The target is a LytTr DNA-binding domain-containing protein from Eubacterium, possibly just one domain of it.

Target sequence: MLQSLHLGQPDGLASEDEQIVVVTHKEHLIHLFYYEIKDIECINRRIHFRIIDGKEYTTNQIRTAFSDYVAPFLTHAAFIQPHQSFVVNANYVREMTSAQIILKDERIIPLSKKRKKEVYEKYWNYMTEYHLPIV

Starting antibody Fv, with heavy (HC) and light (LC) chains each numbered sequentially: VH: QVQLVQSGAEVKKPGASVKVSCKASGYTFTDHSMVWVRQAPGQGLEWMGDLDFVHDDTFYSENFKGRVTMTRDTSTSTVYMELSSLRSEDTAVYYCARIDRRNRIIAHWGQGTLVTVSS VL: DIQMTQSPSSLSASVGDRVTITCQASQDTGDKLSWYQQKPGKAPKLLIYYAANLEDGVPSRFSGSGSGQDYTLTISSLQPEDFATYYCLQRWSDPGTFGQGTKLEIK

Predicted starting complex, target first:
Amino acid sequence: MLQSLHLGQPDGLASEDEQIVVVTHKEHLIHLFYYEIKDIECINRRIHFRIIDGKEYTTNQIRTAFSDYVAPFLTHAAFIQPHQSFVVNANYVREMTSAQIILKDERIIPLSKKRKKEVYEKYWNYMTEYHLPIV
Amino acid sequence: QVQLVQSGAEVKKPGASVKVSCKASGYTFTDHSMVWVRQAPGQGLEWMGDLDFVHDDTFYSENFKGRVTMTRDTSTSTVYMELSSLRSEDTAVYYCARIDRRNRIIAHWGQGTLVTVSS
Amino acid sequence: DIQMTQSPSSLSASVGDRVTITCQASQDTGDKLSWYQQKPGKAPKLLIYYAANLEDGVPSRFSGSGSGQDYTLTISSLQPEDFATYYCLQRWSDPGTFGQGTKLEIK
């Protein structure tokens, strides 16, 4: 196996052999590993999954609250909810400012004031748990 | 500079169709999405539907599903909204607006196209 | 559908006044709420996105606050160019819905 071809996978996904199935609005079944997901956004009650190869998959309108929909993702150390309508995978964060998170692909994610403390704490814990050097 | 320039005003009879164009410039056309919003005289703004050009998806409001078709022409950087089976209550100004791919905000709008439906 | 109710429907104010406009949603909007300014014959202009983020180029006298179902646009010191109609927009639930508008007039 070209075995180290997984070098493009973010750190902290070693336990992430788990898969999810996304049903798109065109009723296609898309199999995703958690490590493939860069961010998750809710717009007009549809969920947009953006993945590592630049593709994006969009669901039909969900019937549950967004918080319930994303709860499984938030049990994983890398997944952080900086805003009521967004979840990000910390492995793809380039920069976190007082008002926003900028991903390595330059996508801008809002950081709500009411969530700032919780988000910083979870991001800090993620960095220390996965032994990311802070220089 | 991002610009969205729409086609001119139109007068239509009930039962007809109208096709409004929106020509984009100042950015890579296929990198962003587009929404159509209308405003009846003296009324508020109403979301009609959006085109996701990045993923080639189209999403229509249920209020217009079956009567609206949104298309694009990449060679001319133009989007189109066609509304069929027009009624007098379809009299409105129709706007196109760009949805930013990176943050999904809607900051760039066309100038609007007045469509008048009268018998 | 999420219904957006703005208050007041119209408002008279003087230059220099502090103005607040509210927007109440029929259900939680996930802070997917924007504020727009519209002048007669013109397209809407974005002021605030995601409830509280100021759009680039918008004067700092504009601010947004609130969460859940209740949101507020504040103009801290009204200027002559601020007389317009203001709309909130939710994009949490399909279809997106606008408030009915608040017309801000010079006293």
């Amino acid at each position: 196996m070209l075995q180290s071809l997984h070098l493009g996978q973010p750190d902290g996904l070693a336990s992430e052999d788990e898969q999810i199935v996304v049903v798109t609005h065109k009723e296609h079944l898309i199999h995703l590993f958690y490590y493939e997901i860069k961010d998750i956004e809710c717009i007009n009650r549809r969920i947009h999954f953006r993945i590592i190869d630049g593709k994006e998959y969009t669901t039909n309108q969900i019937r549950t609250a967004f918080s319930d929909y994303v709860a499984p993702f938030l049990t994983h150390a890398a997944f952080i909810q900086p805003h009521q309508s967004f979840v990000v995978n910390a492995n793809y964060v380039r920069e976190m400012t007082s008002a926003q998170i900028i991903l390595k692909d330059e996508r801008i994610i809002p950081l709500s004031k009411k969530r700032k403390k919780e988000v910083y704490e979870k991001y800090w814990n993620y960095m220390t748990e996965y032994h990311l050097p802070i220089v | 500079q991002v610009q969205l320039v729409q086609s001119g005003a139109e007068v239509k009879k009930p039962g007809a169709s109208v096709k409004v164009s929106c020509k984009a410039s100042g950015y890579t056309f296929t990198d962003h999405s587009m929404v159509w919003v209308r405003q009846a005289p003296g009324q508020g703004l109403e979301w009609m539907g959006d085109l996701d050009f990045v993923h080639d998806d189209t999403f229509y409001s249920e209020n217009f599903k079956g009567r609206v078709t949104m298309t694009r022409d990449t060679s001319t950087s133009t989007v189109y909204m066609e509304l069929s089976s027009l009624r007098s209550e379809d009299t409105a100004v129709y706007y196109c607006a760009r949805i930013d791919r990176r943050n999904r905000i809607i900051a760039h709008w066309g100038q609007g196209t007045l469509v008048t439906v009268s018998s | 559908d999420i219904q957006m109710t703005q208050s007041p429907s119209s408002l008279s104010a003087s230059v220099g006044d502090r103005v607040t406009i509210t927007c109440q949603a029929s259900q939680d909007t996930g802070d997917k709420l924007s504020w727009y300014q519209q002048k007669p014959g013109k397209a809407p202009k974005l002021l605030i996105y995601y409830a509280a983020n100021l759009e680039d180029g918008v004067p700092s006298r504009f601010s947004g606050s609130g969460s859940g179902q209740d949101y507020t646009l504040t103009i801290s010191s009204l200027q002559p160019e601020d007389f317009a109609t203001y709309y909130c927009l939710q994009r949490w639930s399909d279809p997106g819905t606008f408030g009915q508008g608040t017309k801000l007039e010079i006293k």

All structures and outcomes here were computed by a structure prediction model, and none was tested experimentally.

Round 1 made two swaps in the starting design, LC Gly30→Arg and LC Lys32→Tyr. The glycine's backbone hydrogen-bonded to target Ser85, while the lysine formed a salt bridge with target Glu41, bonded to the backbone of Cys42 and lay against Ser85. The variant ranked lower, so the start remained the reference, the design to beat. The model could not place the variant reliably. Losing a salt bridge while enlarging two nearby residues may have strained the fit, but neither swap could be blamed individually.

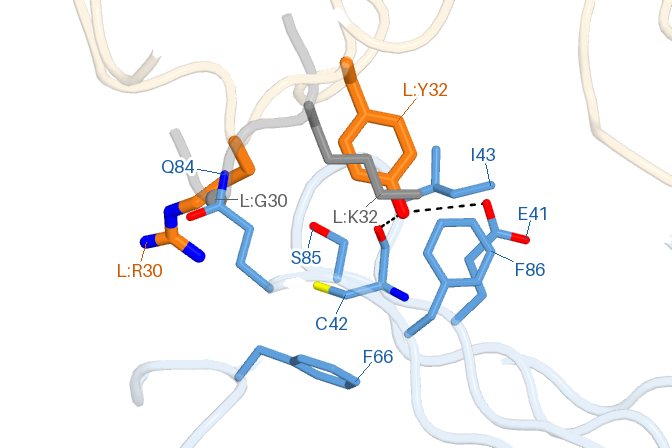
LC Gly30→Arg and Lys32→Tyr near target Glu41, Cys42, Gln84 and Ser85, with old side chains gray, new ones orange and target residues blue. Dashes in these pictures mark polar contacts in a single prediction; the text follows the consensus of the predictions, so the two can differ.

Round 2 paired LC Lys32→Tyr, again replacing the partner of target Glu41, with LC Asn53→Leu, where the asparagine only grazed target Ala99. Computed binding went up, and this became the reference. The tyrosine hydrogen-bonded to target Glu41 and packed against it, Ile43, Ser85 and Phe86, while the leucine rested on target Ala99 and Gln100. Elsewhere, LC Asp31 gained a hydrogen bond to target His83 and HC Arg102 a salt bridge to target Glu106, though HC His55 and Asp57 lost contacts. A phenol ring plausibly suited this spot because it could satisfy the carboxylate and cover the hydrophobic residues beside it, although the leucine may have shared the credit.

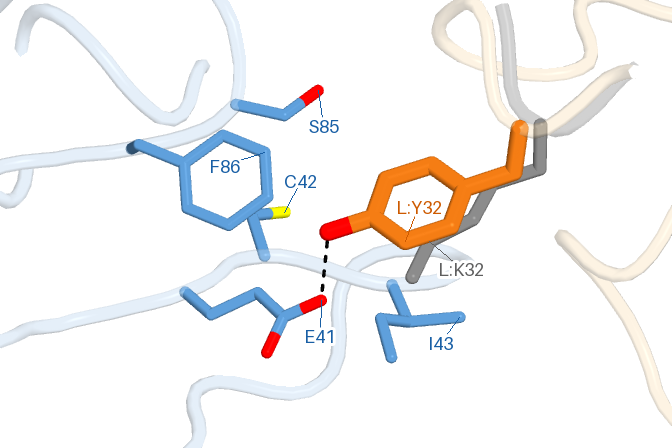
LC Lys32→Tyr among target Glu41, Ile43, Ser85 and Phe86, with the old binder laid onto the new pose.

In round 3 the swaps were LC Asp31→Lys and LC Trp92→Pro. The aspartate had its hydrogen bond to target His83, and the tryptophan covered target Cys42, Ile43 and Asn44. The result was a far poorer predicted binder with no dependable pose, and both swaps were dropped. Proline removes a broad ring and constrains the backbone, while lysine reverses the charge beside the histidine, so either could have been responsible.

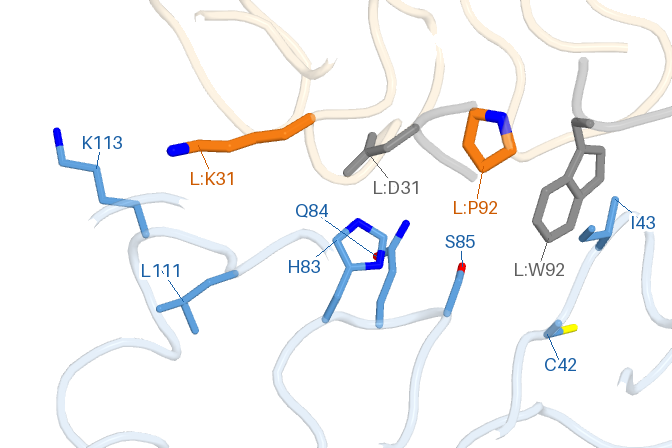
LC Trp92→Pro and Asp31→Lys beside target Cys42, Ile43 and His83.

Round 4 tried LC Asp31→Asn, at the contact with target His83, together with LC Tyr49→Ile, a framework position that just brushed target Gln100 and Ile108. It ranked far below the reference, and its placement was uncertain. Asparagine keeps aspartate's shape without its charge, so the charge may have mattered. Alternatively, the tyrosine may have been supporting the neighboring binding loop.

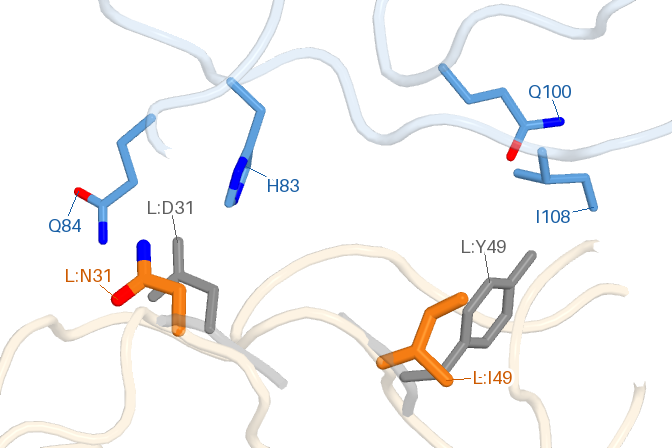
LC Asp31→Asn and Tyr49→Ile with target His83, Gln100 and Ile108.

Round 5 combined LC Leu53→Gly with LC Ser93→Thr. The leucine sat on target Ala99 and Gln100, and the serine on target Asn44. By the model, this version was much less likely to bind, and no clear pose emerged. Glycine strips away the leucine's packing and loosens the backbone, which seemed a likelier cause than threonine's extra methyl group.

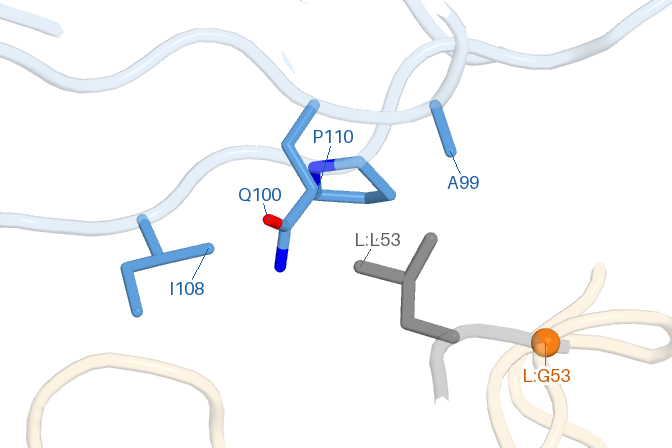
LC Leu53→Gly next to target Ala99, Gln100, Ile108 and Pro110.

Round 6 brought HC Arg104→Trp and LC Gly30→Arg. The HC arginine made salt bridges with target Glu41 and Glu56 and touched Ile43, but also sat near the like charge of target Arg107. The glycine by now had only marginal contact with target His83, Gln84 and Ser85. This pair ranked far higher and was carried forward as the reference.

The tryptophan hydrogen-bonded to target Glu41 and packed against it, Ile43 and His48, and LC Arg30 lay along target Gln84. HC Arg101 picked up a salt bridge to target Glu56, HC His55 shifted from target Glu56 to His25, and the backbone of LC Asp94 bonded to target Asn44. The indole probably kept a donor for the glutamate while adding hydrophobic cover and removing the charge repulsion. LC Arg30 and Tyr32, the pair that had ranked lower in round 1, were now both present, so their effect apparently depended on the surrounding residues.

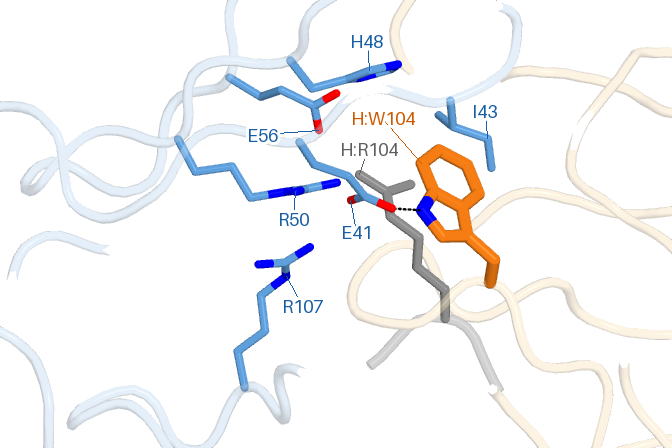
HC Arg104→Trp among target Glu41, Ile43, His48, Glu56 and Arg107.

Round 7 tested HC Asp57→Gly, where the aspartate had no consistent target contact, and LC Leu53→Phe, where the leucine touched target Ala99. Computed binding fell sharply and the pose became unreliable, leaving the reference in place. The contacts did not explain so large a drop. Phenylalanine may have been too bulky, or glycine may have made the HC loop too flexible.

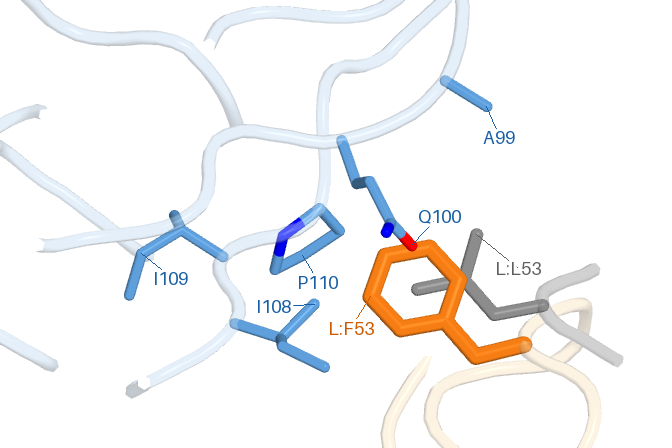
LC Leu53→Phe near target Ala99, Gln100 and Ile108.

For round 8, the swaps were LC Asp31→Leu and LC Arg91→Tyr. The aspartate still bonded to target His83, whereas the arginine scarcely reached target Ile43. Together they were expected to hurt badly, and the model found no convincing arrangement. Leucine's side chain cannot hydrogen-bond to the histidine, and a ring at LC 91 could also have disturbed the binder's own loop packing.

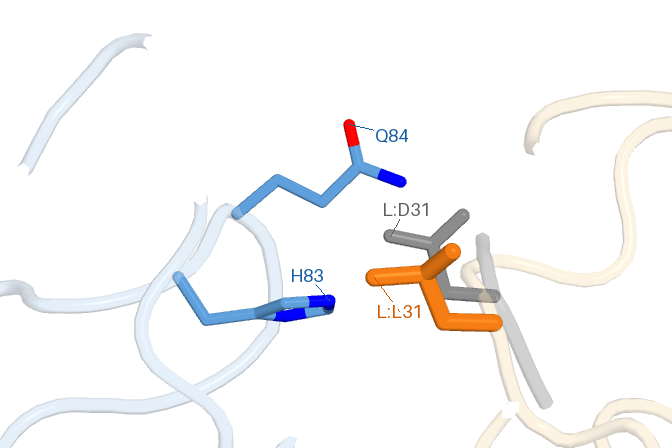
LC Asp31→Leu facing target His83 and Gln84.

Round 9 made the swaps HC His55→Glu and HC Arg102→Glu. The histidine packed against target His25 and Thr58 and hydrogen-bonded to the latter. The arginine lay against target Arg107 and bonded to it through its own backbone. The variant ranked much lower, without a trustworthy pose. Glutamate could in principle keep that backbone bond, so lost packing or extra negative charge near target Glu56 seemed more plausible causes.

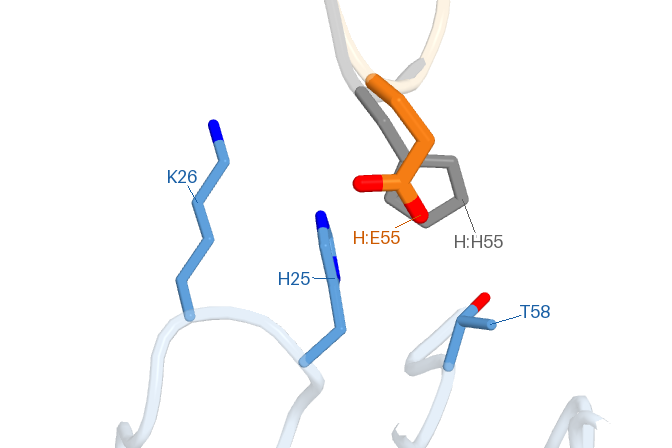
HC His55→Glu near target His25, Lys26 and Thr58, with the variant laid onto the earlier design's pose.

Round 10 put LC Asp31→Ser alongside LC Tyr50→His, changing the partner of target His83 and the ring that rested on target Phe86 and Pro110. This was a much poorer predicted binder, and its position could not be pinned down. Both replacements are shorter, so serine may have missed the target histidine while the more polar ring covered less of the hydrophobic patch.

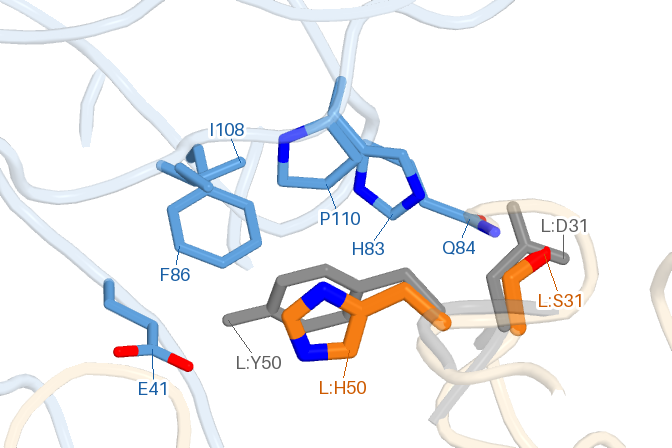
LC Tyr50→His and Asp31→Ser near target His83, Phe86 and Pro110, with the variant laid onto the earlier design's pose.

Round 11 changed two neighbors, LC Tyr49→Met and LC Tyr50→Leu. The first tyrosine skimmed target Gln100 and Ile108, and the second packed on target Phe86 and Pro110. Computed binding dropped steeply, with no settled pose. Both replacements are hydrophobic, which suggested that a flat aromatic face mattered at one or both positions.

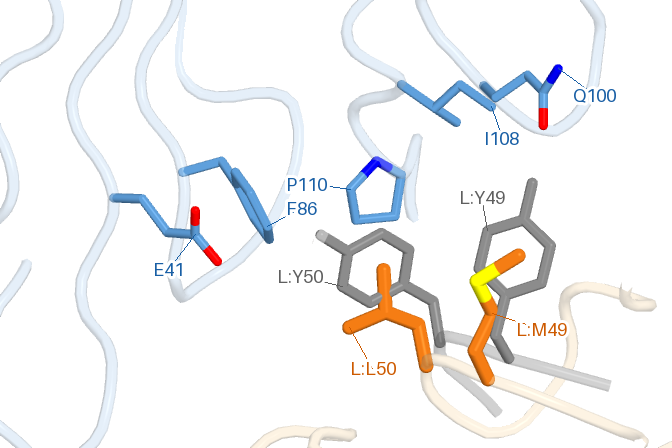
LC Tyr50→Leu and Tyr49→Met by target Phe86, Gln100, Ile108 and Pro110.

In round 12 came LC Arg30→Glu and LC Tyr32→Gln. The arginine lay on target Gln84. The tyrosine bonded to target Glu41 and the Cys42 backbone and packed against Glu41, Ile43, Ser85 and Phe86. The model judged the variant far less likely to bind and could not dock it with confidence. Glutamine can donate hydrogen bonds but probably could not replace the ring's packing, and the charge reversal beside LC Asp31 may have added to the cost.

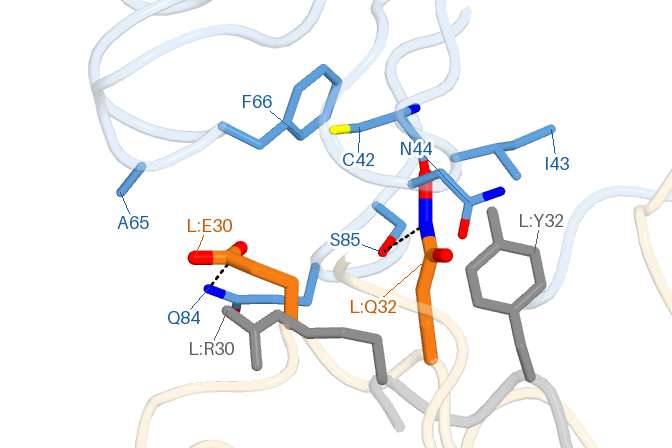
LC Tyr32→Gln and Arg30→Glu near target Cys42, Ile43, Gln84 and Ser85.

Round 13 used LC Tyr49→Ile and LC Tyr50→Val, replacing the light touch on target Gln100 and Ile108 and the firmer contact with Phe86 and Pro110. It ranked far lower, and the pose was again doubtful. Valine likely left the hydrophobic patch underfilled, though as in round 11 both tyrosines were lost at once.

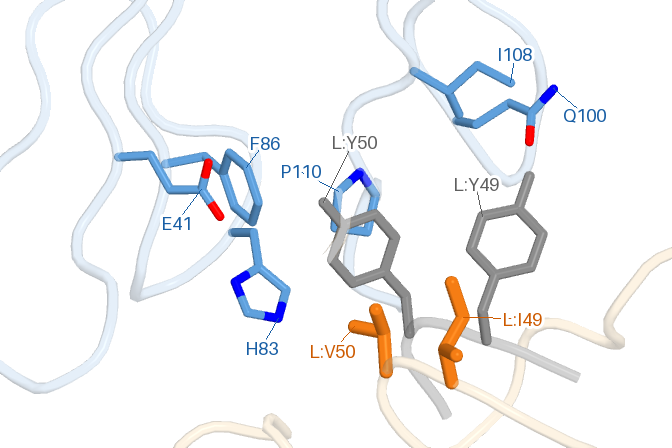
LC Tyr50→Val and Tyr49→Ile opposite target Phe86, Gln100, Ile108 and Pro110.

Round 14 joined LC Tyr32→Ser to LC Asp94→Ile. The tyrosine spanned target Glu41, Ile43 and Phe86, and the aspartate held target Asn44 through both backbone and side chain. These swaps were expected to hurt a great deal, and no firm pose was found. Serine keeps a hydroxyl but presumably lacked the reach, while isoleucine offers the asparagine no side-chain hydrogen bond.

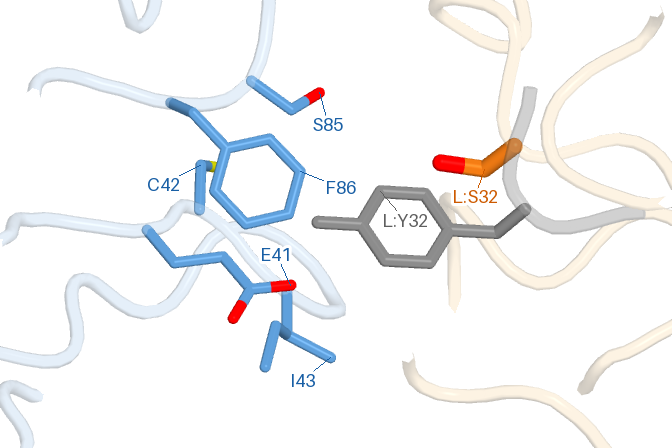
LC Tyr32→Ser with target Glu41, Cys42, Ile43, Ser85 and Phe86.

Round 15 involved HC Arg101→Tyr, at the salt bridge to target Glu56, and LC Tyr32→Asn, at the ring bonded to target Glu41 and Cys42. Computed binding went far down, with no credible pose, and the round 6 design stayed the reference. Giving up the charge pair and the ring's packing together probably weakened two parts of the interface.

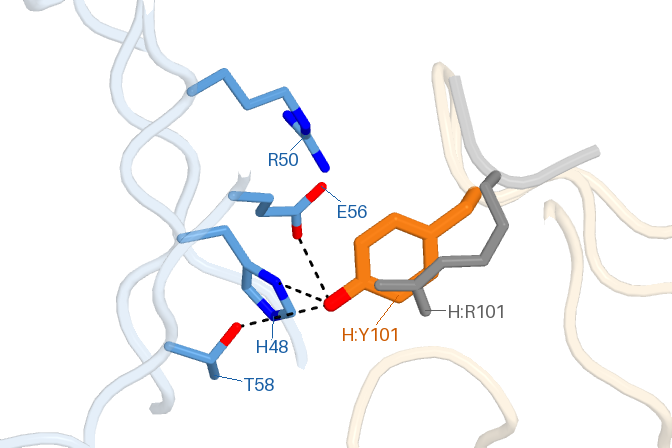
HC Arg101→Tyr near target His48, Arg50, Glu56 and Thr58.

Round 16 made the adjacent swaps LC Ser93→Ile and LC Asp94→Gln. The serine by then hardly met target Asn44, while the aspartate packed against it and made two kinds of hydrogen bond to it. The variant was a better predicted binder and took over as the reference. Isoleucine packed against target Asn44 and Arg45, and glutamine kept both the backbone and side-chain bonds to Asn44. The gain plausibly came from added packing with the polar contacts preserved, and a negative charge at LC 94 appeared unnecessary.

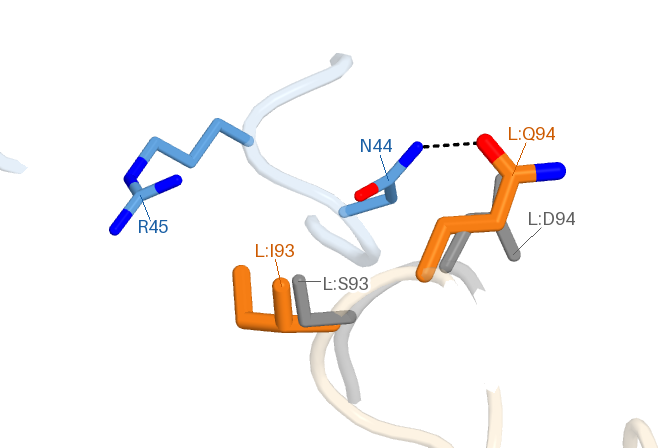
LC Asp94→Gln and Ser93→Ile beside target Asn44 and Arg45.

Round 17 combined LC Asp31→Ser and LC Tyr32→Leu, altering the hydrogen-bond partners of target His83 and of target Glu41 and Cys42. It ranked far below the reference, could not be placed reliably and was discarded. Leucine offers hydrophobic bulk but no hydroxyl, complementing the polar replacements tried earlier and suggesting that this site needed both, though the aspartate's loss could also explain the result.

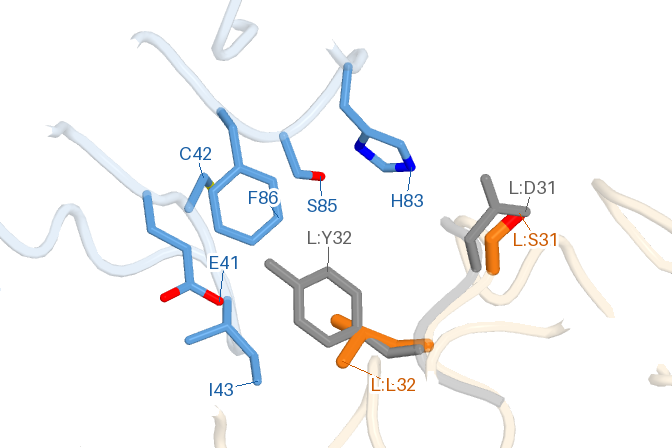
LC Tyr32→Leu and Asp31→Ser near target Glu41, Ile43, His83 and Phe86, with the variant laid onto the earlier design's pose.

The best design overall was the one from round 16, which ranked far above the start and had a confidently predicted interface. It carried HC Arg104→Trp and LC Gly30→Arg, Lys32→Tyr, Asn53→Leu, Ser93→Ile and Asp94→Gln.

Final sequence: VH: QVQLVQSGAEVKKPGASVKVSCKASGYTFTDHSMVWVRQAPGQGLEWMGDLDFVHDDTFYSENFKGRVTMTRDTSTSTVYMELSSLRSEDTAVYYCARIDRRNWIIAHWGQGTLVTVSS VL: DIQMTQSPSSLSASVGDRVTITCQASQDTRDYLSWYQQKPGKAPKLLIYYAALLEDGVPSRFSGSGSGQDYTLTISSLQPEDFATYYCLQRWIQPGTFGQGTKLEIK

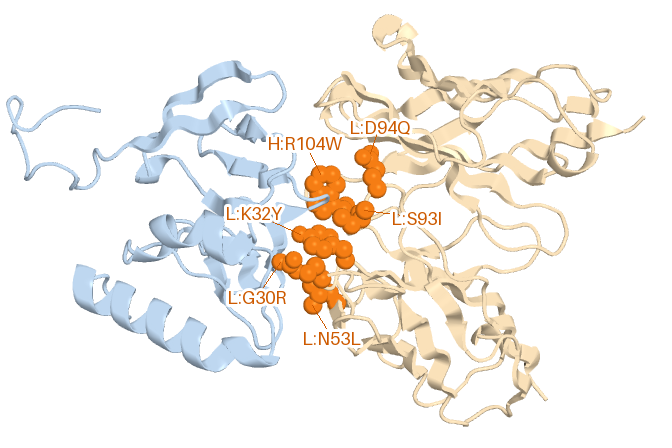
The whole final complex, with the target pale blue, the binder pale orange and side chains that differ from the start as orange spheres.

For this target, the predictions favored aromatic hydrogen-bond donors around Glu41 and Ile43, supplied by LC Tyr32 and HC Trp104 in place of positively charged residues. They also favored broad rings at LC Tyr50, over target Phe86 and Pro110, and at LC Trp92, over target Cys42 and Ile43. Medium-sized aliphatic side chains suited the edges, with LC Leu53 on target Ala99 and LC Ile93 on target Asn44 and Arg45.

Around that core, the preferred design kept specific polar partners: LC Asp31 for target His83, LC Arg30 for Gln84, LC Gln94 for Asn44, HC Arg101 for Glu56 and HC His55 for Thr58, plus a backbone bond from HC Arg102 to target Arg107. The predictions argued against removing the tyrosines at LC 32, 49 and 50, replacing LC Asp31, putting glycine or phenylalanine at LC 53 or proline at LC 92, and adding glutamates at HC 55 and 102. Every swap was made in a pair, so these preferences are inferences, best supported where several different replacements fared alike, as at LC 31, 32 and 50.